Antibody Fv variants against Halomonadaceae acylphosphatase

Target, acylphosphatase from Halomonadaceae: MRYMQARVIGHVQGVGFRQATAQRARELDVVGYARNCDDGSVEVGMAGSDDNVTTLIDWLETGSPSSRVDQVTSEEIAPQQWSDFQTG

Starting Fv and first template, numbered sequentially along each chain: VH: QVQLVQSGAEVKKPGASVKVSCKASGYTFTGFSINWVRQAPGQGLEWMGWILPFYGYTDYAQKVQGRVTMTADTSTSTAYMDLRSLRSDDTAVYYCARLRDEDSDGNTAVWGQGTTVTVSS VL: DIVMTQTPLSLSVTPGQPASISCKSSQSMDDKYYPPQLYWYLQKPGQPPQLLIYEVSNRASGVPDRFSGSGSGTDFTLKISRVEAEDVGIYYCMQRFKGRWTFGQGTKVEIK

Computed backbone of the complex, before any changes:
Amino acid sequence: MRYMQARVIGHVQGVGFRQATAQRARELDVVGYARNCDDGSVEVGMAGSDDNVTTLIDWLETGSPSSRVDQVTSEEIAPQQWSDFQTG
Amino acid sequence: QVQLVQSGAEVKKPGASVKVSCKASGYTFTGFSINWVRQAPGQGLEWMGWILPFYGYTDYAQKVQGRVTMTADTSTSTAYMDLRSLRSDDTAVYYCARLRDEDSDGNTAVWGQGTTVTVSS
Amino acid sequence: DIVMTQTPLSLSVTPGQPASISCKSSQSMDDKYYPPQLYWYLQKPGQPPQLLIYEVSNRASGVPDRFSGSGSGTDFTLKISRVEAEDVGIYYCMQRFKGRWTFGQGTKVEIK
């Protein structure tokens, strides 16, 4: 079980990014969250297998059709207690 | 209430510049992009670009690339669109707009009232 | 670049009669993970555009149920079941892709 947090910078709020991320995460059995930050970025918490979390982070570079992703940074975080993938 | 209030009408000569302001209120200014859209008399809507206020990142429509600069002042919650080297075909109403809030019950985009810019010799 | 093509460009409608406006995109707007980012706006004379329909078929707050949107892929439609005097103006479809907006040419709706 790998625990990661990413910060997604770009035109990523109001463009369906969090919802698309949630759907992709559920396909990959990745739990966590996606939330809008006050600076216009989206923060994504992820817990899953090494391969599936890596796949989701790679997907974040593309994002939803309406979004334009300029930068994704990620870091390992301490274990978290998530049971599903939430937007909010 | 979410509002975008724009600066007043401008009359300019070809070759000059114009800077239109868009003051935001009623929401977290840095949390959303500000888009600029213009409309020439009797014509349709033309997207010009957007700015992310916190980071200052921009993307511009190809037609205005090189002549436009979009900026934001987060301390006053105000976005600016600066269009240089004006031509008569830049005569238009210029709108600022914020995308709809995905989390809002209303799901309504917010538009400024528009700023008329007239370029004439 | 994505091109949005509206038809017709102009409509004269008898009050109480239906109206239909087509919007076609130059590429499919379908997405595996999110609804097509297709919007309908109404611009009344002297006013900024106002959102009518978001994400193909959802009415924005305060929009009467005589307005409906539908479509998928490249083909989208706005219908007004009974046109009223307050519905006059120019209707635009708009799509969003990679942060960029593209509007259709607009459809002017007038009352006969």

Nothing was measured in a laboratory: all structures and outcomes here are computed predictions.

1. What verdict would you give light-chain Lys98Gln/Gly99Asn for binding the target? Result: Unfavourable; predicted binding goes down. In the template, Lys98 hydrogen-bonds to the backbone of target Thr62, Ser64 and Pro65, while Gly99 pairs backbone to backbone with target Ser66. The variant cannot be placed reliably, so its contacts are unknown, and neither mutation can be blamed alone.

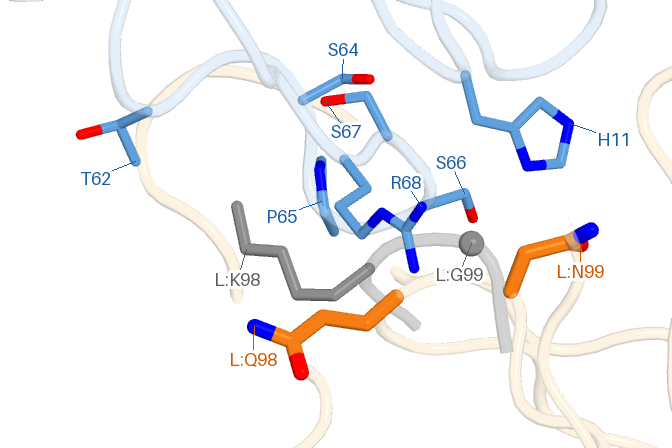
Light-chain Lys98Gln/Gly99Asn near target Thr62 and Ser64 to Arg68, with old side chains gray, new ones orange and target residues blue. Here and below, any dashes link polar atoms that lie close in one sampled model; some don't hold up in repeat predictions, and the text doesn't count them.

2. Does heavy-chain Tyr57Ile/light-chain Tyr34Ser compromise recognition of the target? Result: No, predicted recognition improves greatly, and this variant becomes the template. Ile57 keeps the contact with target Asp70 but gives up Ile9. Tyr34 lay against target Gly16 and Gln19, whereas Ser34 only grazes the surface. Light-chain Pro35 now reaches target Gln19, and heavy-chain Glu102 bonds to target Asn36. Smaller side chains may let neighbours settle closer, though the two effects cannot be separated.

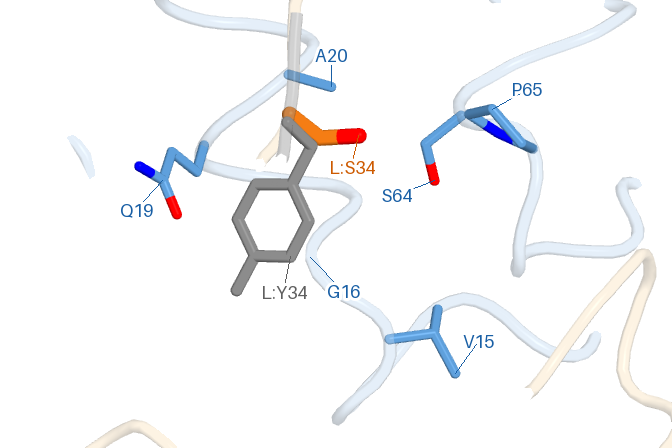
Light-chain Tyr34Ser with target Gly16, Gln19, Ala20, Ser64 and Pro65.

3. In which direction, if any, does light-chain Tyr33Val/Gln37Trp move binding? Result: Downward; predicted binding deteriorates sharply. Tyr33 covered the target's helical residues Ala20, Gln23, Arg24, Glu27 and Trp59, and Gln37 touched target Val15 and Ser66. No dependable pose emerges; valine may be too small, tryptophan too bulky, or both.

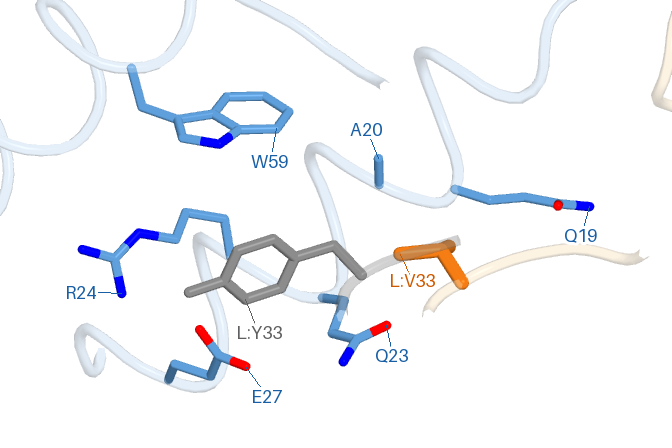
Light-chain Tyr33Val with target Ala20, Gln23, Arg24, Glu27 and Trp59.

4. Does heavy-chain Leu99Asn/Glu102His compromise binding relative to the template? Result: Yes, it is predicted to. Leu99 rested on target Gly14, while Glu102 formed a salt bridge with target Arg18 and hydrogen bonds to Asn36 and the Gly14 and Gly16 backbone. Both replacements make only glancing contact. Losing the negative charge beside Arg18 is a plausible cause, but it is not tested alone.

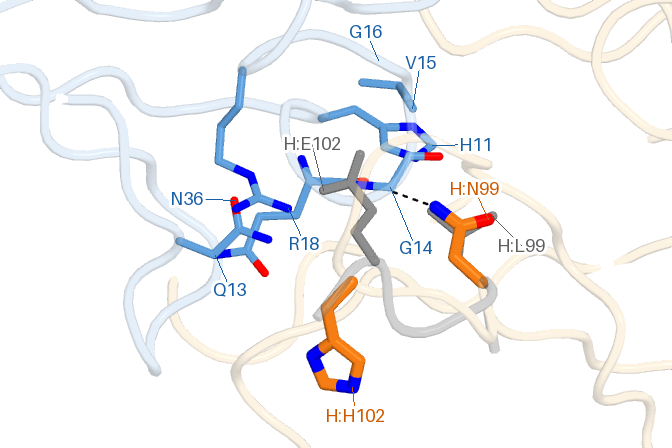
Heavy-chain Leu99Asn/Glu102His with target Gly14, Gly16, Arg18 and Asn36.

5. What is your verdict on heavy-chain Thr30Ile/light-chain Tyr33Lys? Result: Strongly unfavourable; modelled binding falls steeply. Ile30 trades hydrogen bonds to the backbone of target Asp38 and Gly40 for contact with Asp39. The pose shifts, and Lys33 leaves the helical patch for target Thr62, Ser64, Pro65 and Ser67. A flexible, charged chain is probably a poor substitute for a broad ring, though either mutation could contribute.

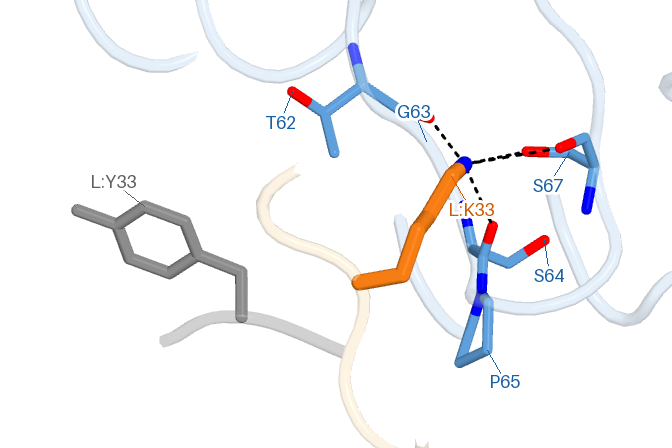
Light-chain Tyr33Lys with target Thr62, Ser64, Pro65 and Ser67, the template overlaid on the variant's pose.

6. Does heavy-chain Tyr55Leu compromise recognition of the target? Result: Yes, predicted recognition suffers. Tyr55 lay against target Ile9 and Asp39 and hydrogen-bonded to the latter. Leucine, shorter and lacking a hydroxyl, scarcely reaches either. Heavy-chain Thr28 and Gly31 also lose their hold on target Asp38, and gains elsewhere apparently do not compensate.

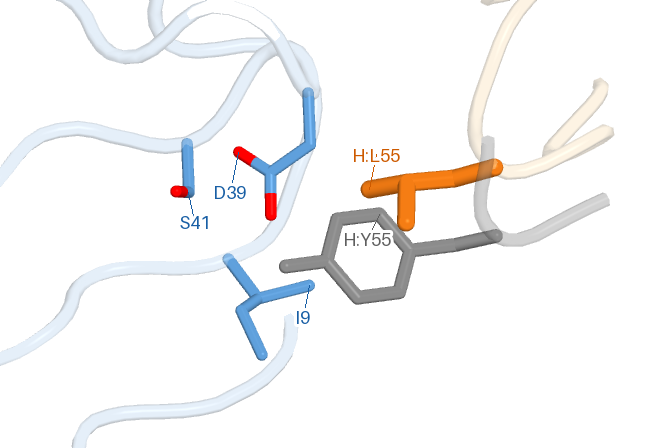
Heavy-chain Tyr55Leu with target Ile9, Asp39 and Ser41.

7. Which way, if at all, does binding change with heavy-chain Ser33Val? Result: Upward; predicted binding improves, and the mutation joins the template. Ser33 had no consistent target contact, whereas valine sits against target His11, probably offering its ring more nonpolar surface. Heavy-chain Trp50 and Thr58 also gain contacts with target Arg68, although a few others are lost.

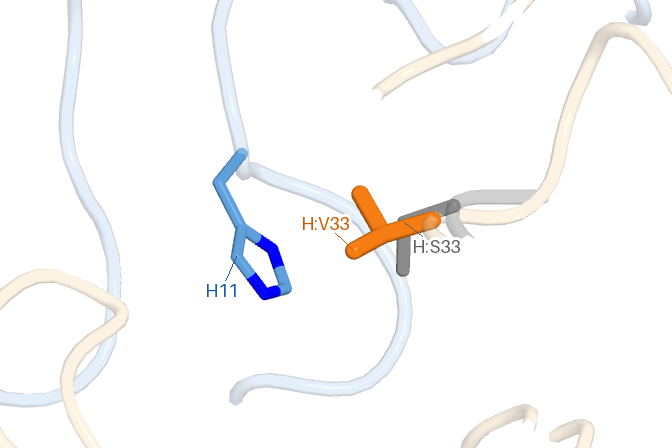
Heavy-chain Ser33Val with target His11.

8. Does light-chain Asp31Gly/Gly99Arg compromise binding relative to the template? Result: Yes, severely, according to the prediction. Asp31 touched target Pro65, and Gly99 shared a backbone hydrogen bond with target Ser66. The variant's placement is too uncertain to interpret. Arginine may not fit where glycine approaches so closely, but losing Asp31 could also matter.

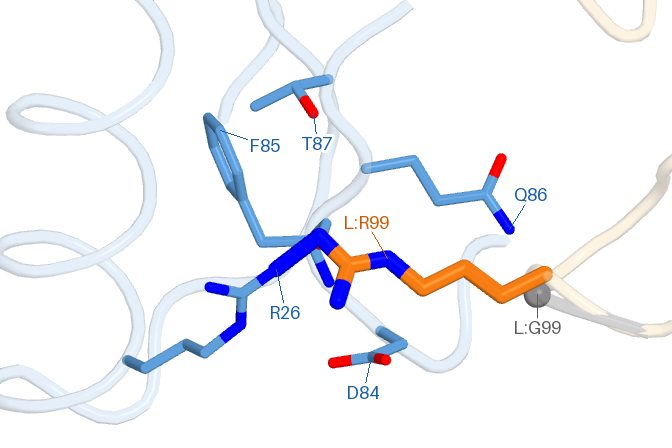
Light-chain Gly99Arg with target Arg26 and Asp84 to Thr87, the template overlaid on the variant's pose.

9. How would you judge light-chain Tyr33Phe for binding? Result: Neutral; predicted binding is about flat, and the template keeps tyrosine. Phenylalanine covers the same helical patch but cannot hydrogen-bond to target Glu27. The hydroxyl therefore appears dispensable here.

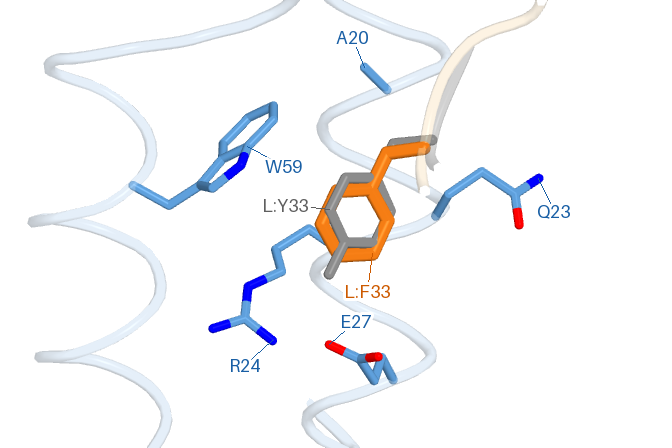
Light-chain Tyr33Phe with target Ala20, Gln23, Arg24, Glu27 and Trp59.

10. Does light-chain Tyr33Gln compromise recognition of the target? Result: Yes, predicted recognition is badly compromised. Glutamine still hydrogen-bonds to target Glu27 and touches Ala20 and Gln23, but no longer covers Arg24 or Trp59. The salt bridge from light-chain Lys32 to target Glu27 also disappears. Set beside phenylalanine, this suggests that the ring matters more than the hydrogen bond.

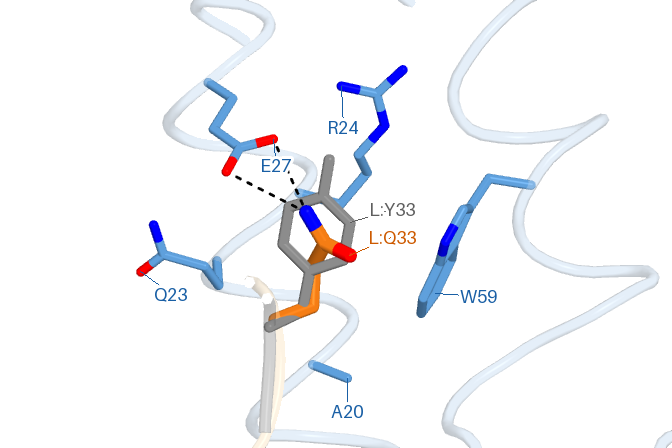
Light-chain Tyr33Gln with target Ala20, Gln23, Arg24, Glu27 and Trp59.

11. In which direction, if any, does light-chain Lys98Arg move binding? Result: No clear change is predicted, so lysine stays. Arginine keeps the bonds to the backbone of target Thr62, Ser64 and Pro65, adds one to Ser67 and lies against Thr62 and Pro65. Either positive side chain seems to suit these backbone oxygens; the extra contacts bring no evident benefit.

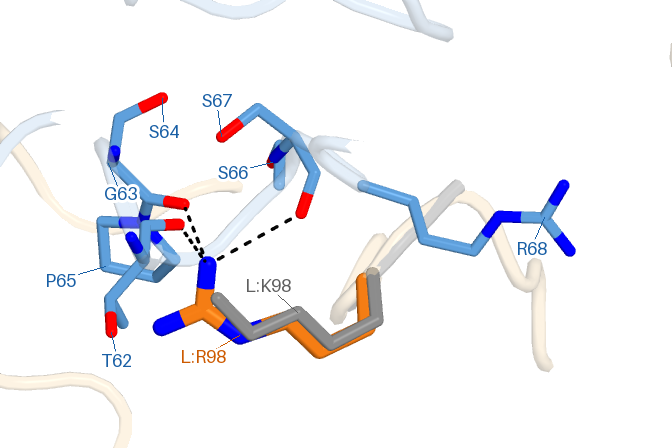
Light-chain Lys98Arg with target Thr62 to Arg68.

12. Does heavy-chain Tyr55Ile/light-chain Lys32Arg compromise binding relative to the template? Result: Yes, computed binding is weaker. Arg32 preserves the salt bridge to target Glu27, while Ile55 loses target Asp39 and only brushes Ile9. Given trial 6, the missing tyrosine is the likelier cause, though this pair does not isolate it.

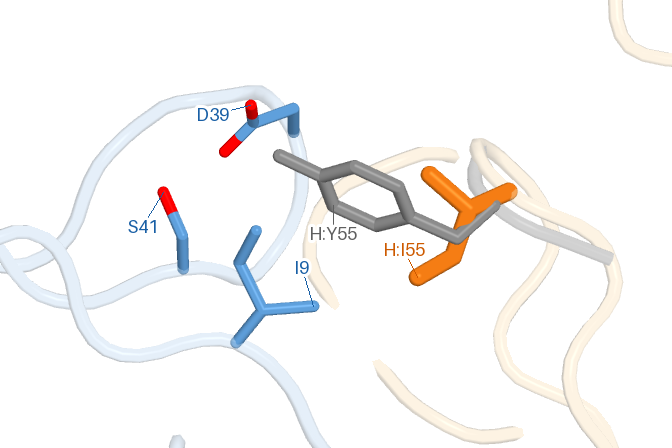
Heavy-chain Tyr55Ile with target Ile9, Asp39 and Ser41.

13. What verdict would you give heavy-chain Phe54Tyr? Result: Neutral; expected binding is roughly level, and phenylalanine stays. Both rings rest on target Asp39. The added hydroxyl finds no hydrogen-bond partner on the target, which may explain why it changes so little.

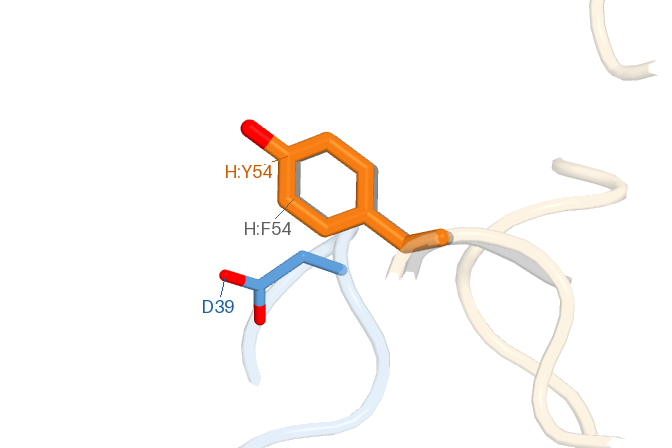
Heavy-chain Phe54Tyr with target Asp39.

14. Does light-chain Tyr33Ile/Gly99Arg compromise recognition of the target? Result: Yes, modelled recognition is far poorer. The pair removes both the ring on the helical patch and the glycine bonded to target Ser66. Without a trustworthy pose, new contacts cannot explain the drop, but it fits earlier losses involving these positions.

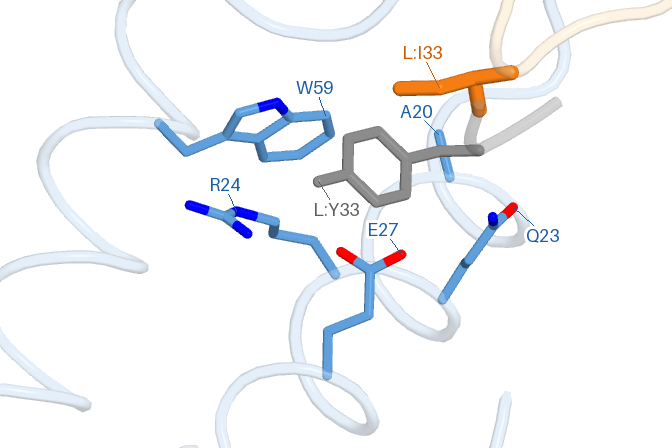
Light-chain Tyr33Ile with target Ala20, Gln23, Arg24, Glu27 and Trp59.

15. Which way, if at all, does heavy-chain Tyr55Phe/light-chain Tyr33Phe shift binding? Result: Downward; predicted binding deteriorates. Both rings keep their packing but lose their hydrogen bonds, to target Asp39 and Glu27 respectively. Because light-chain Tyr33Phe alone is neutral on this template, the comparison points to the bond between the heavy-chain Tyr55 hydroxyl and target Asp39.

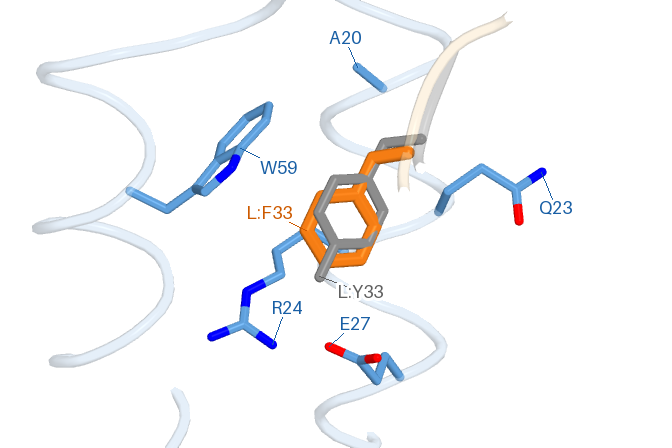
Light-chain Tyr33Phe with target Ala20, Gln23, Arg24, Glu27 and Trp59.

16. Does light-chain Arg96Ile compromise binding relative to the template? Result: No, it is a predicted improvement and is carried forward. Isoleucine gives up a hydrogen bond to the backbone of target Gly14 but keeps the contacts with Val15 and Ser66. Light-chain Ser34 and Pro35 settle onto target Ala20 and Gln19. A compact nonpolar side chain may suit target Val15 better than a long charged one.

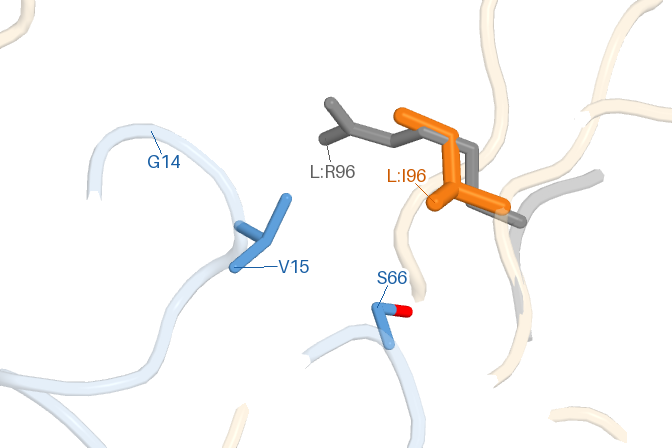
Light-chain Arg96Ile with target Gly14, Val15 and Ser66.

17. How would you judge heavy-chain Gly31Ser for binding? Result: Neutral; predicted binding holds about steady, and glycine stays. Serine retains the backbone bond to target Asp38 and adds packing and a side-chain hydrogen bond there. The contacts do not explain why no gain follows.

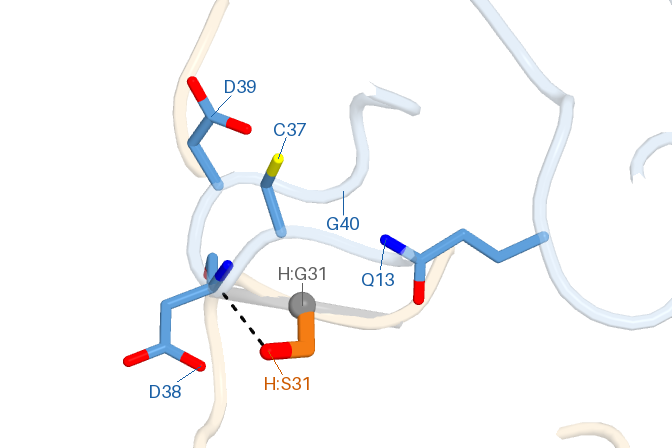
Heavy-chain Gly31Ser with target Gln13 and Cys37 to Gly40.

18. Does light-chain Lys98Arg compromise recognition now that the template carries light-chain Ile96? Result: No, predicted recognition is essentially unaffected, and lysine stays. Here lysine bonds to the backbone of target Thr62 and Pro65. Arginine also reaches Ser64 and Ser67, again without apparent advantage.

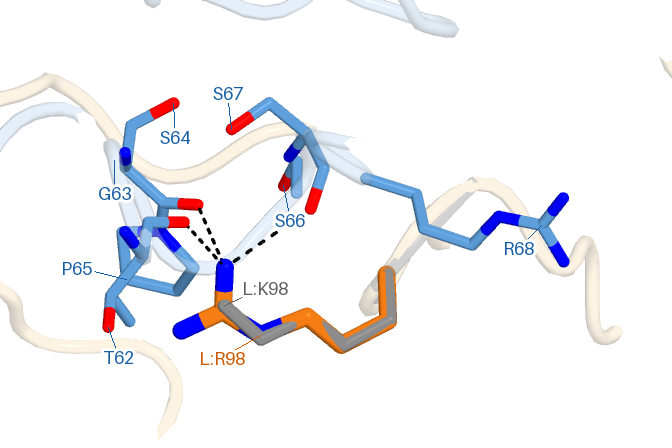
Light-chain Lys98Arg with target Thr62 to Arg68.

The best design carries heavy-chain Ser33Val/Tyr57Ile and light-chain Tyr34Ser/Arg96Ile. Its interface is modelled with confidence, and it is predicted to bind far better than the starting Fv.

Final sequence: VH: QVQLVQSGAEVKKPGASVKVSCKASGYTFTGFVINWVRQAPGQGLEWMGWILPFYGITDYAQKVQGRVTMTADTSTSTAYMDLRSLRSDDTAVYYCARLRDEDSDGNTAVWGQGTTVTVSS VL: DIVMTQTPLSLSVTPGQPASISCKSSQSMDDKYSPPQLYWYLQKPGQPPQLLIYEVSNRASGVPDRFSGSGSGTDFTLKISRVEAEDVGIYYCMQIFKGRWTFGQGTKVEIK

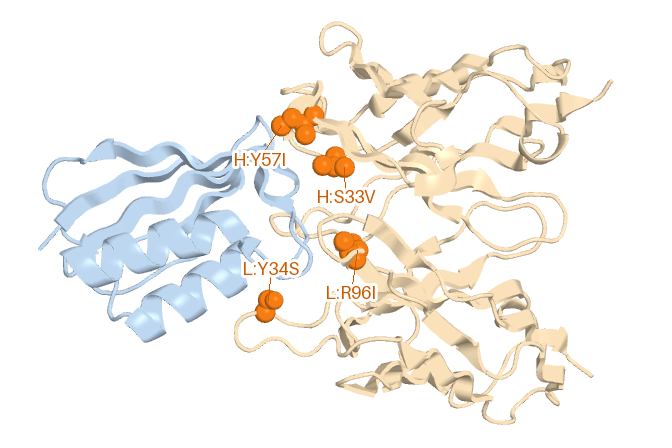
The whole final complex, with the target pale blue, the binder pale orange and side chains that differ from the start as orange spheres.

Against this target, the predictions favour two aromatic anchors. Light-chain position 33 needs a ring across the target's helical patch, with tyrosine or phenylalanine serving about equally. Heavy-chain position 55 prefers tyrosine, apparently because target Asp39 accepts a bond from its hydroxyl.

They also favour compact nonpolar side chains: heavy-chain Val33 against target His11, and light-chain Ile96 against target Val15. Heavy-chain Ile57 and light-chain Ser34 are favoured as a pair over two tyrosines. Lysine or arginine suits light-chain position 98, beside the target backbone around Thr62. Paired mutations suggest, less firmly, keeping heavy-chain Glu102 opposite target Arg18 and light-chain Gly99 beside target Ser66.

On these predictions, avoid replacing either anchor with a non-aromatic residue, be wary of enlarging light-chain Gly99 or removing the charge of heavy-chain Glu102, and do not assume that extra hydrogen bonds make a better design.